# Substitutions in a minibinder against a globin-sensor domain

The target was a globin-sensor domain-containing protein from Asticcacaulis, and the sequence used may represent just one of its domains. The site was a mostly helical surface on which nonpolar side chains lay among polar and charged ones.

Target sequence: MSVTSRVTQGHTITDIHGRLDFHLIDEDVCHTIQDHQDFIVSLLPDVLDQFYQHVSRHDAIAQHFRDAAHMERAKDQQFIHWQRLVQAKFDPDYVAAVIRVGEVHFRLGIQPSHYMASYSAFLALLNARIAADYPGHTPDKLYALIAAVTKIALLDMEYAISVYIDAGSSVFL

The binder had 80 residues and met this surface with two helices and their connecting loop.

Starting binder sequence: MSEEDDFYFERFMNIDERIFQRLIKLFDRFMKKNKGKPMSEEGREKFYRKFKKALQEGYKDFEKVFKEFKKKLKKEKEEK

All structures and binding effects described here were computed rather than measured, and however reasonable they seem, they remain predictions. Each mutant was compared with the parent sequence, meaning the best binder design up to that point.

## Phenylalanine 12 to leucine and phenylalanine 20 to isoleucine

In helix 1, Phe12 rested against target Tyr143, and Phe20 against target Tyr119, Ser120, Leu123, Leu154 and Met157. Together the substitutions were computed to be neutral, and the parent sequence was kept.

Leu12 touched target Ile146 instead, while Ile20 gave up target Tyr119 and Leu123 but reached Met116. Binder Asp16 gained a hydrogen bond and binder Glu63 lost a salt bridge, so gains may have balanced losses.

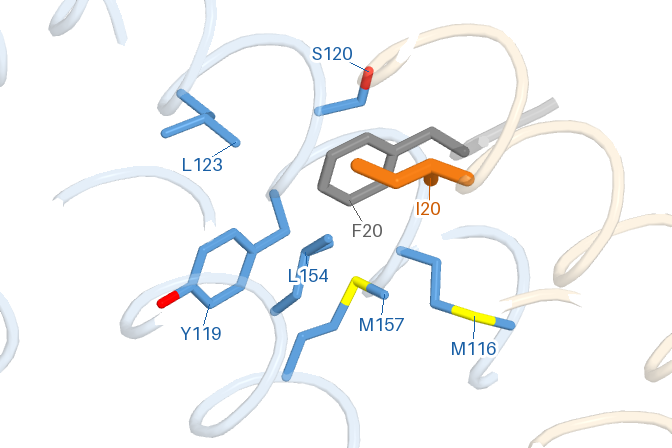
Phenylalanine 20 (gray) to isoleucine (orange), with target residues including Met116, Tyr119, Leu123 and Leu154 in blue. The close-ups each come from a single predicted structure, whose polar contacts are dashed; the description keeps to bonds found in a majority of the models.

## Arginine 44 to tyrosine and lysine 52 to glutamine

In helix 2, Arg44 touched target Ser169 and Lys52 touched target Phe22. The modelled interface deteriorated in this mutant.

Gln52 kept its partner and Tyr44 moved to target Ile165, while binder Tyr48 and Phe51 lost contact with target Ser162 and Met157, respectively. A ring at position 44 may have disturbed the helix's packing, although neither substitution was tested alone.

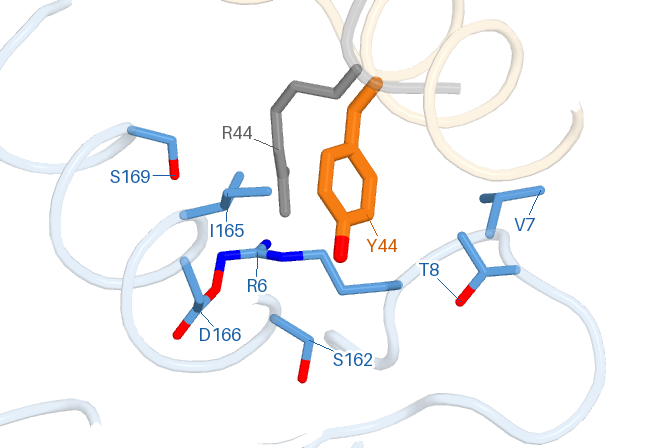
Arginine 44 to tyrosine, near target Ile165, Asp166 and Ser169.

## Phenylalanine 27 to glycine and glutamate 45 to tyrosine

Phe27 in helix 1 lay against target Pro112, Met116 and Ile165, whereas Glu45 in helix 2 only grazed target Thr8. The pair was computed to be unfavorable.

Tyr45 remained peripheral, and Gly27 scarcely reached target Ser113 and Met116. Glycine removes nonpolar surface and tends to destabilize helices, which offers a plausible explanation without excluding an effect of Tyr45.

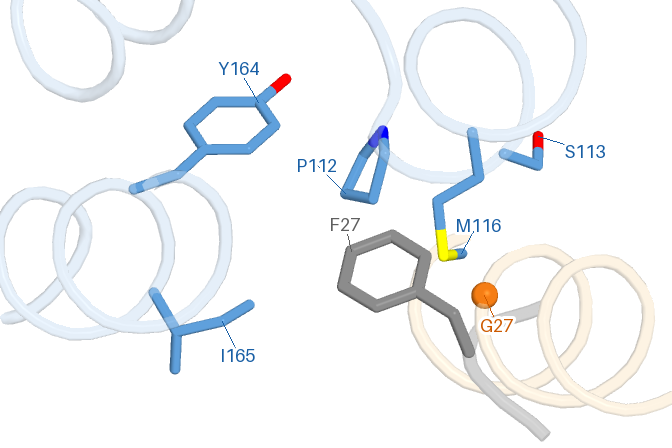
Phenylalanine 27 to glycine, with target Pro112, Met116 and Ile165.

## Phenylalanine 27 to leucine

The same ring, on target Pro112, Met116 and Ile165, was next replaced by a branched aliphatic group. The modelled interface was about as good as before, and Phe27 stayed.

Leu27 retained target Pro112 and Met116, and binder Phe30 took up the contact with target Ile165. A sizeable hydrophobic side chain apparently sufficed here, aromatic or not.

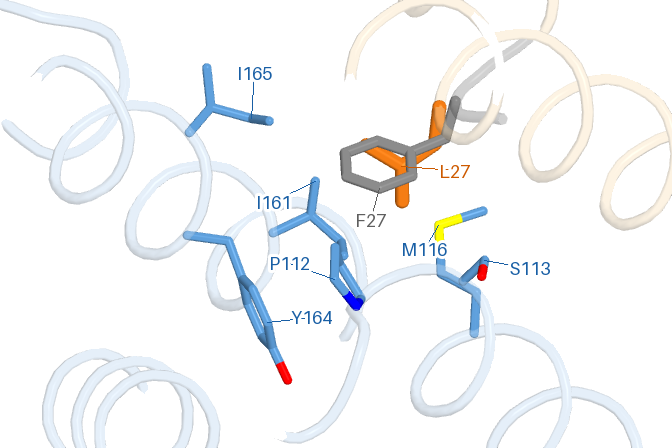
Phenylalanine 27 to leucine, with target Pro112, Met116 and Ile165.

## Arginine 44 to histidine

This mutant altered only Arg44, the helix 2 residue beside target Ser169. The modelled interface deteriorated sharply.

His44 touched target Ile165 instead, and no other contacts changed. As with tyrosine, a rigid ring may have suited the position poorly, but the contacts did not explain so large an effect.

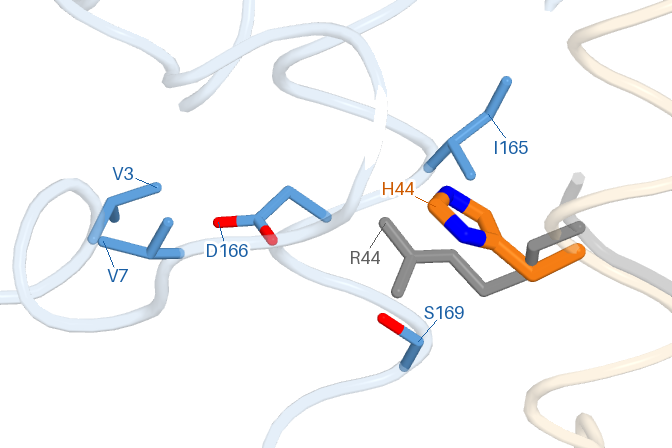
Arginine 44 to histidine, near target Ile165, Asp166 and Ser169.

## Aspartate 16 to glycine and isoleucine 24 to methionine

In helix 1, Asp16 brushed target Leu123 and Thr150, and Ile24 sat on target Met116 and Ala117. These substitutions were computed to be strongly unfavorable.

Gly16 made no persistent contact. Met24 kept both partners, but binder Asp28 lost its hydrogen bond to target Ser113. Glycine may have loosened the helix, or the longer methionine may have displaced it.

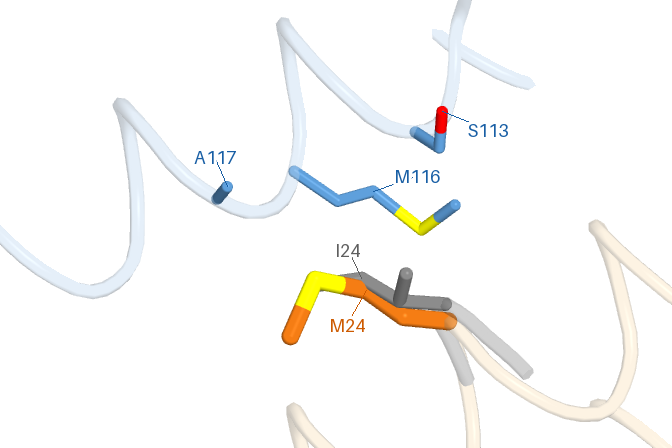
Isoleucine 24 to methionine, with target Ser113, Met116 and Ala117.

## Methionine 39 to phenylalanine and tyrosine 48 to arginine

Met39 in the loop touched target Ser169 and Phe172, and Tyr48 in helix 2 touched target Ser162. The modelled interface improved, and this mutant became the parent sequence.

Phe39 settled against target Ile165 and Gly168, forming a main-chain hydrogen bond with the latter. Arg48 hydrogen-bonded to the side chain and backbone of target Ser162 and formed a salt bridge with target Asp166, which also paired with binder Arg44 in this design. Both a better-seated loop and a positive charge beside the carboxylate could have helped, but their contributions were not separated.

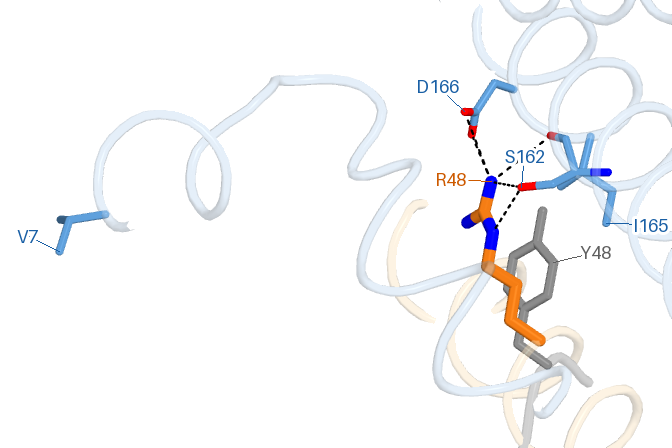
Tyrosine 48 to arginine, with target Ser162, Ile165 and Asp166.

## Phenylalanine 9 to leucine and arginine 44 to serine

Phe9 in helix 1 contacted target Asn127, Ala128, Ala131, Tyr143 and Ile146. Arg44 touched target Ile165 and Ser169 and paired with Asp166. The computed effect was negligible, and the mutant was not adopted.

Leu9 kept target Ala131 and Tyr143, including a backbone hydrogen bond to the tyrosine, while Ser44 made only glancing contacts. The lost salt bridge thus appeared dispensable, perhaps because binder Arg48 still engaged the same aspartate.

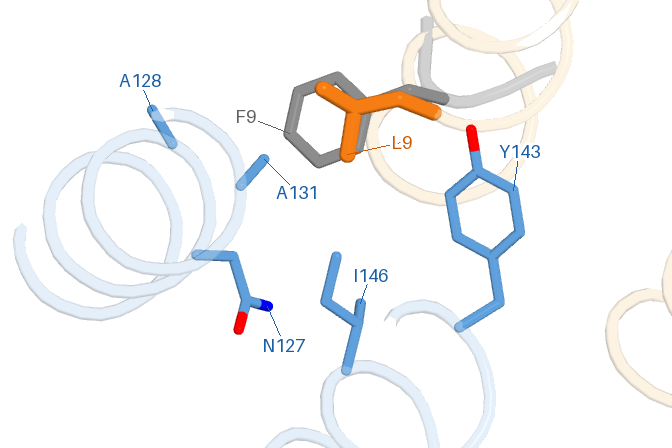
Phenylalanine 9 to leucine, with target Asn127, Ala131, Tyr143 and Ile146.

## Leucine 55 to tyrosine

Leu55 in helix 2 lay among target Phe22, Leu154 and Glu158. Its replacement was computed to be highly unfavorable.

Tyr55 gained a hydrogen bond to target His23 but left Glu158, and distant backbone hydrogen bonds from binder Phe9 and Phe39 to the target disappeared. The larger side chain may have shifted the whole binder, costing more than the new bond returned.

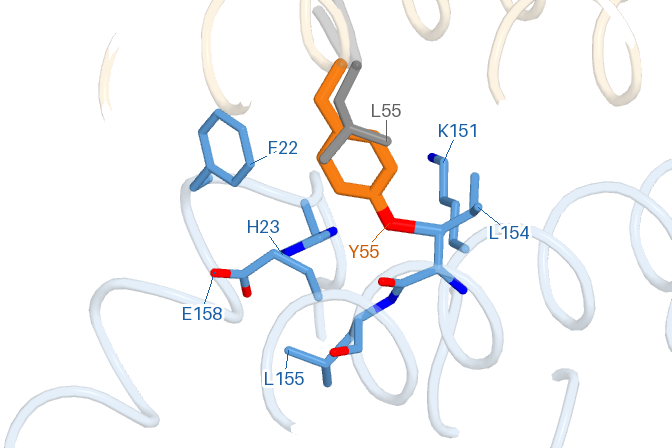
Leucine 55 to tyrosine, among target Phe22, His23, Leu154 and Glu158.

## Phenylalanine 20 to tyrosine

In the parent sequence, Phe20 touched target Met116, Tyr119, Ser120, Leu123, Leu154 and Met157. With a hydroxyl added, the modelled interface neither improved nor deteriorated appreciably, so Phe20 remained.

Tyr20 kept all these partners except Met116. The site seemed to have room for the hydroxyl but offered it no hydrogen bond.

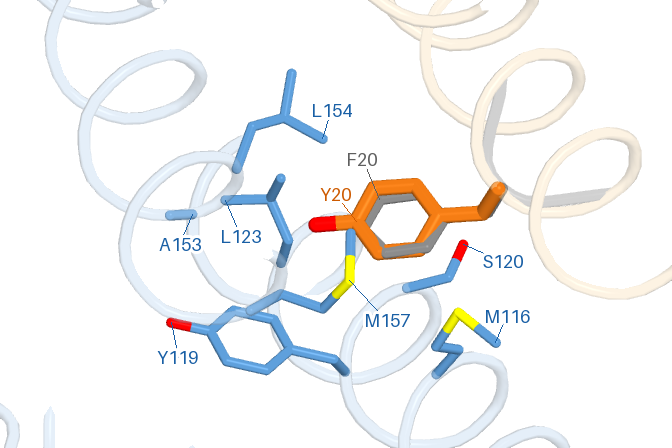
Phenylalanine 20 to tyrosine, with target Tyr119, Ser120, Leu123, Leu154 and Met157.

## Phenylalanine 9 to histidine and phenylalanine 39 to tyrosine

Phe9 covered the patch around target Ala131, Tyr143 and Ile146, and Phe39 held the loop against target Ile165 and Gly168. The modelled interface deteriorated greatly.

His9 was left with only a hydrogen bond to target Tyr143. Tyr39 kept its packing but lost the main-chain bond to target Gly168. More polar rings may have suited these largely nonpolar patches poorly, though either substitution could have dominated.

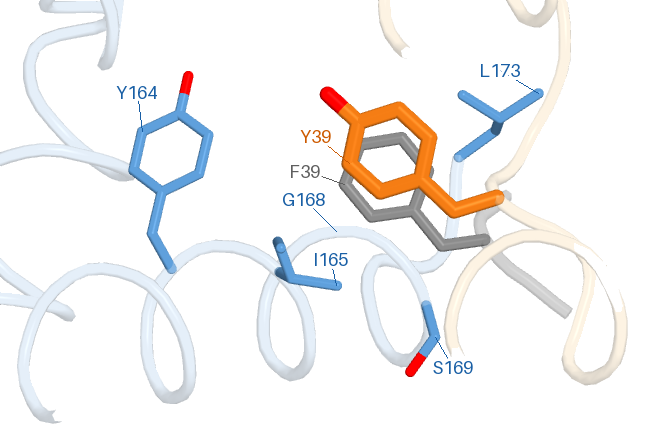
Phenylalanine 39 to tyrosine, near target Tyr164, Ile165 and Gly168.

## Isoleucine 24 to leucine

Ile24, now touching target Ser113, Met116 and Ala117, was exchanged for its isomer. The substitution was computed to be strongly unfavorable.

Leu24 lost target Ala117, and binder Phe20 lost target Met116. Because size and hydrophobicity were conserved, shape was the likely cause: isoleucine branches closer to the backbone and apparently fitted this surface more snugly.

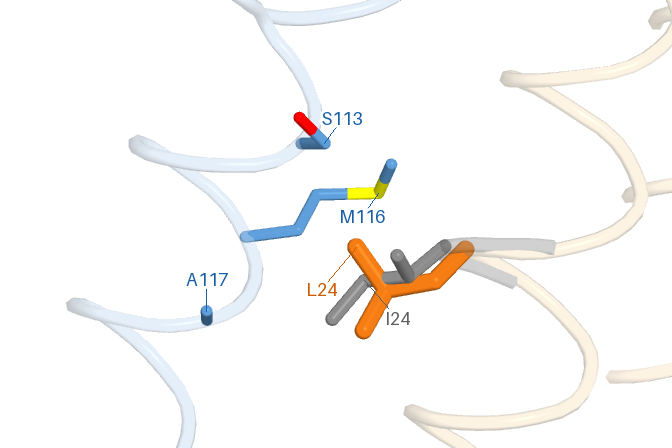
Isoleucine 24 to leucine, with target Ser113, Met116 and Ala117.

## Phenylalanine 69 to leucine

Phe69, late in helix 2, rested on target Pro139 and Tyr143. This mutant was computed to be roughly equivalent to the parent sequence, which was retained.

Leu69 touched only Tyr143, suggesting that the proline contact at this end of the site contributed little.

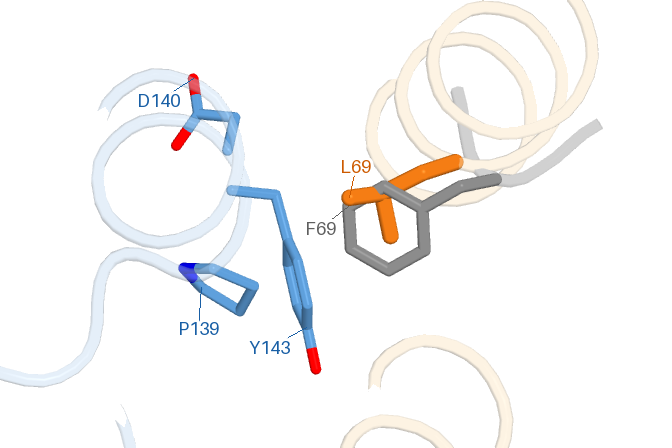
Phenylalanine 69 to leucine, with target Pro139, Asp140 and Tyr143.

## Leucine 23 to tyrosine and phenylalanine 47 to tyrosine

Leu23 in helix 1 lightly touched target Met116 and Met157, and Phe47 in helix 2 lay on target Ile161 and Ile165. The modelled interface deteriorated markedly.

Tyr23 pressed against both methionines and target Glu158, while Tyr47 lost target Ile161. Despite new contacts elsewhere, binder Phe9 and Arg48 each lost a hydrogen bond. Crowding or the burial of hydroxyl groups may have outweighed the added packing.

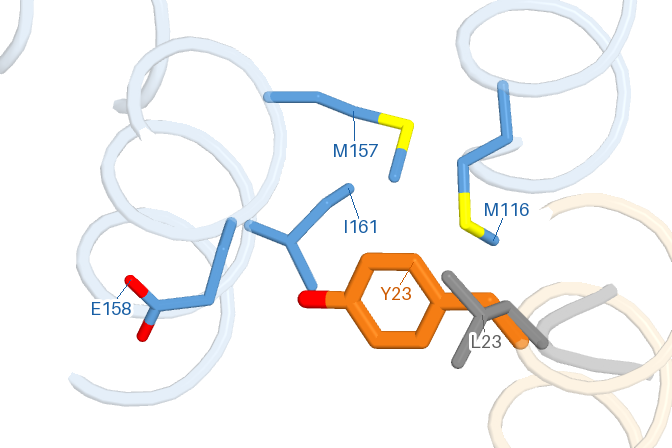
Leucine 23 to tyrosine, with target Met116, Met157, Glu158 and Ile161.

## Arginine 44 to lysine and lysine 52 to tyrosine

Arg44 paired with target Asp166 beside Ile165 and Ser169, and Lys52 leaned on target Phe22. The substitutions were computed to be neutral and were not carried forward.

Lys44 preserved the salt bridge and hydrogen-bonded to target Ser169. Tyr52 added target Ile13 and a hydrogen bond to target Glu158. Binder Phe47 lost target Ile161, which may have offset these gains.

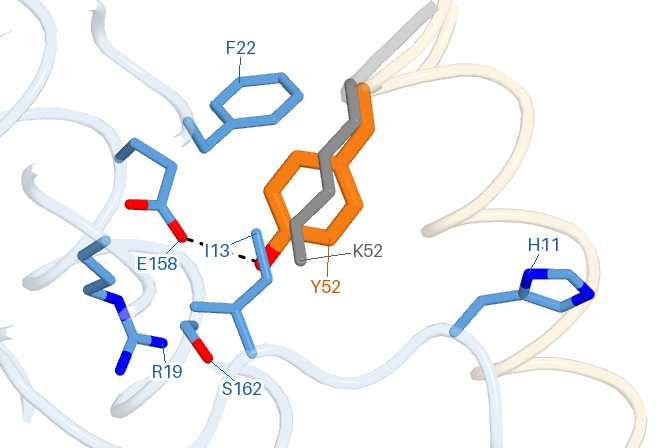
Lysine 52 to tyrosine, near target Ile13, Phe22 and Glu158.

## Phenylalanine 39 to aspartate and phenylalanine 69 to glutamine

Phe39 contacted target Ile165 and Gly168, and Phe69 contacted target Pro139 and Tyr143. With both replaced, the modelled interface deteriorated severely.

Gln69 kept Tyr143, but Asp39 merely skimmed target Ser169, and binder Arg44 lost its salt bridge. Removing hydrophobic packing at both ends of the site probably hurt, and the new negative charge near target Asp166 may have added to the cost.

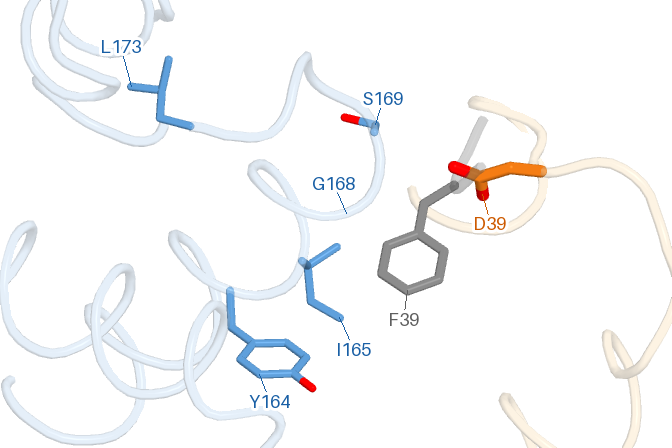
Phenylalanine 39 to aspartate, near target Ile165, Gly168 and Ser169.

## Isoleucine 24 to proline and arginine 44 to glutamate

Ile24 sat on target Ser113, Met116 and Ala117, while Arg44 complemented the charge of target Asp166. This combination was computed to be very unfavorable.

Pro24 retained only Ser113. Glu44 hydrogen-bonded to target Ser169 but placed its carboxylate close to that of Asp166. Distortion of helix 1 by proline and charge repulsion were both plausible causes.

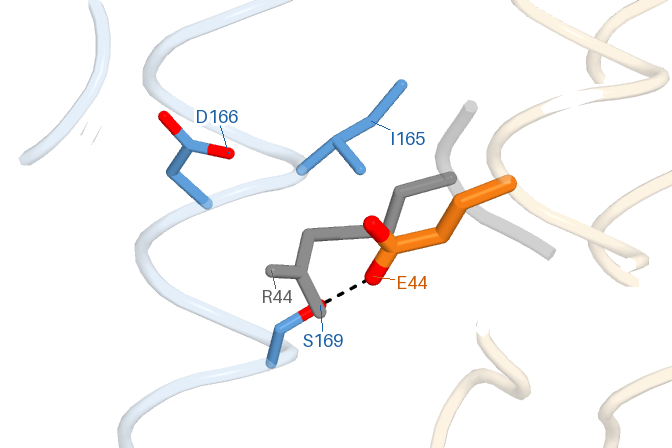
Arginine 44 to glutamate, with target Ile165, Asp166 and Ser169.

## Methionine 13 to phenylalanine

Met13 in helix 1 touched target Asn127. The substitution was computed to be favorable, and the mutant became the parent sequence.

Phe13 kept that contact and reached target Ile146. Binder Phe12 gained target Ile146 and Ala147, while binder Phe9 exchanged target Asn127 and Ala128 for Leu142. The three rings probably covered this nonpolar patch better, outweighing a lost backbone hydrogen bond between binder Asp5 and target Tyr143.

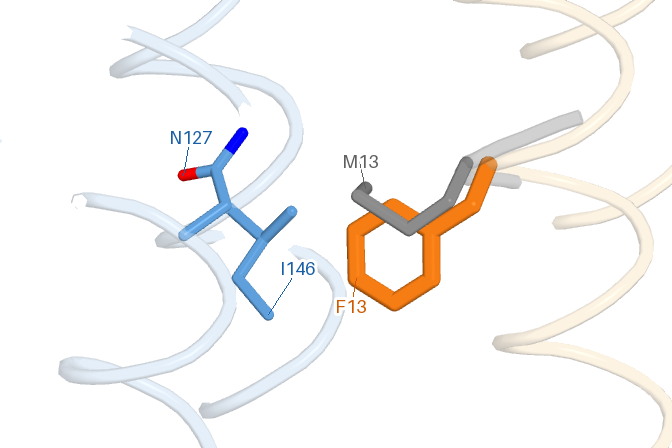
Methionine 13 to phenylalanine, with target Asn127 and Ile146.

## The final design and the target's preferences

The best design combined methionine 13 to phenylalanine, methionine 39 to phenylalanine and tyrosine 48 to arginine. Its modelled interface was greatly improved over the start and was predicted with confidence.

Final binder sequence: MSEEDDFYFERFFNIDERIFQRLIKLFDRFMKKNKGKPFSEEGREKFRRKFKKALQEGYKDFEKVFKEFKKKLKKEKEEK

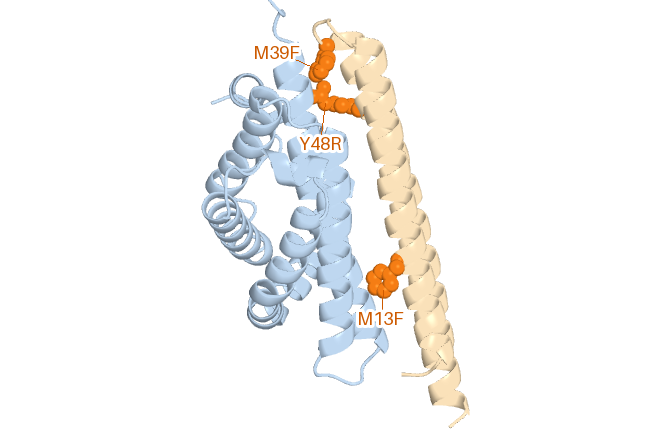
The final complex, with the target in pale blue, the binder in pale orange and the substituted side chains as orange spheres.

The predictions favored a long hydrophobic face on the binder. Phenylalanines at positions 9, 12 and 13 covered the region around target Tyr143 and Ile146, while positions 20, 24, 27, 51 and 55 covered that around target Met116, Leu154 and Met157. Positions 20, 27 and 69 tolerated other bulky, mostly nonpolar side chains, whereas isoleucine at 24 and leucine at 55 were strongly preferred to the alternatives tried.

Around the loop, the models favored binder Phe39 on target Ile165 and Gly168, together with binder Arg48 engaging target Ser162 and Asp166. They argued against rings at position 44, especially histidine. On the weaker evidence of paired substitutions, they also discouraged glycine or proline within helix 1, more polar residues at 9 and 39, tyrosines at 23 and 47, and negative charge near target Asp166.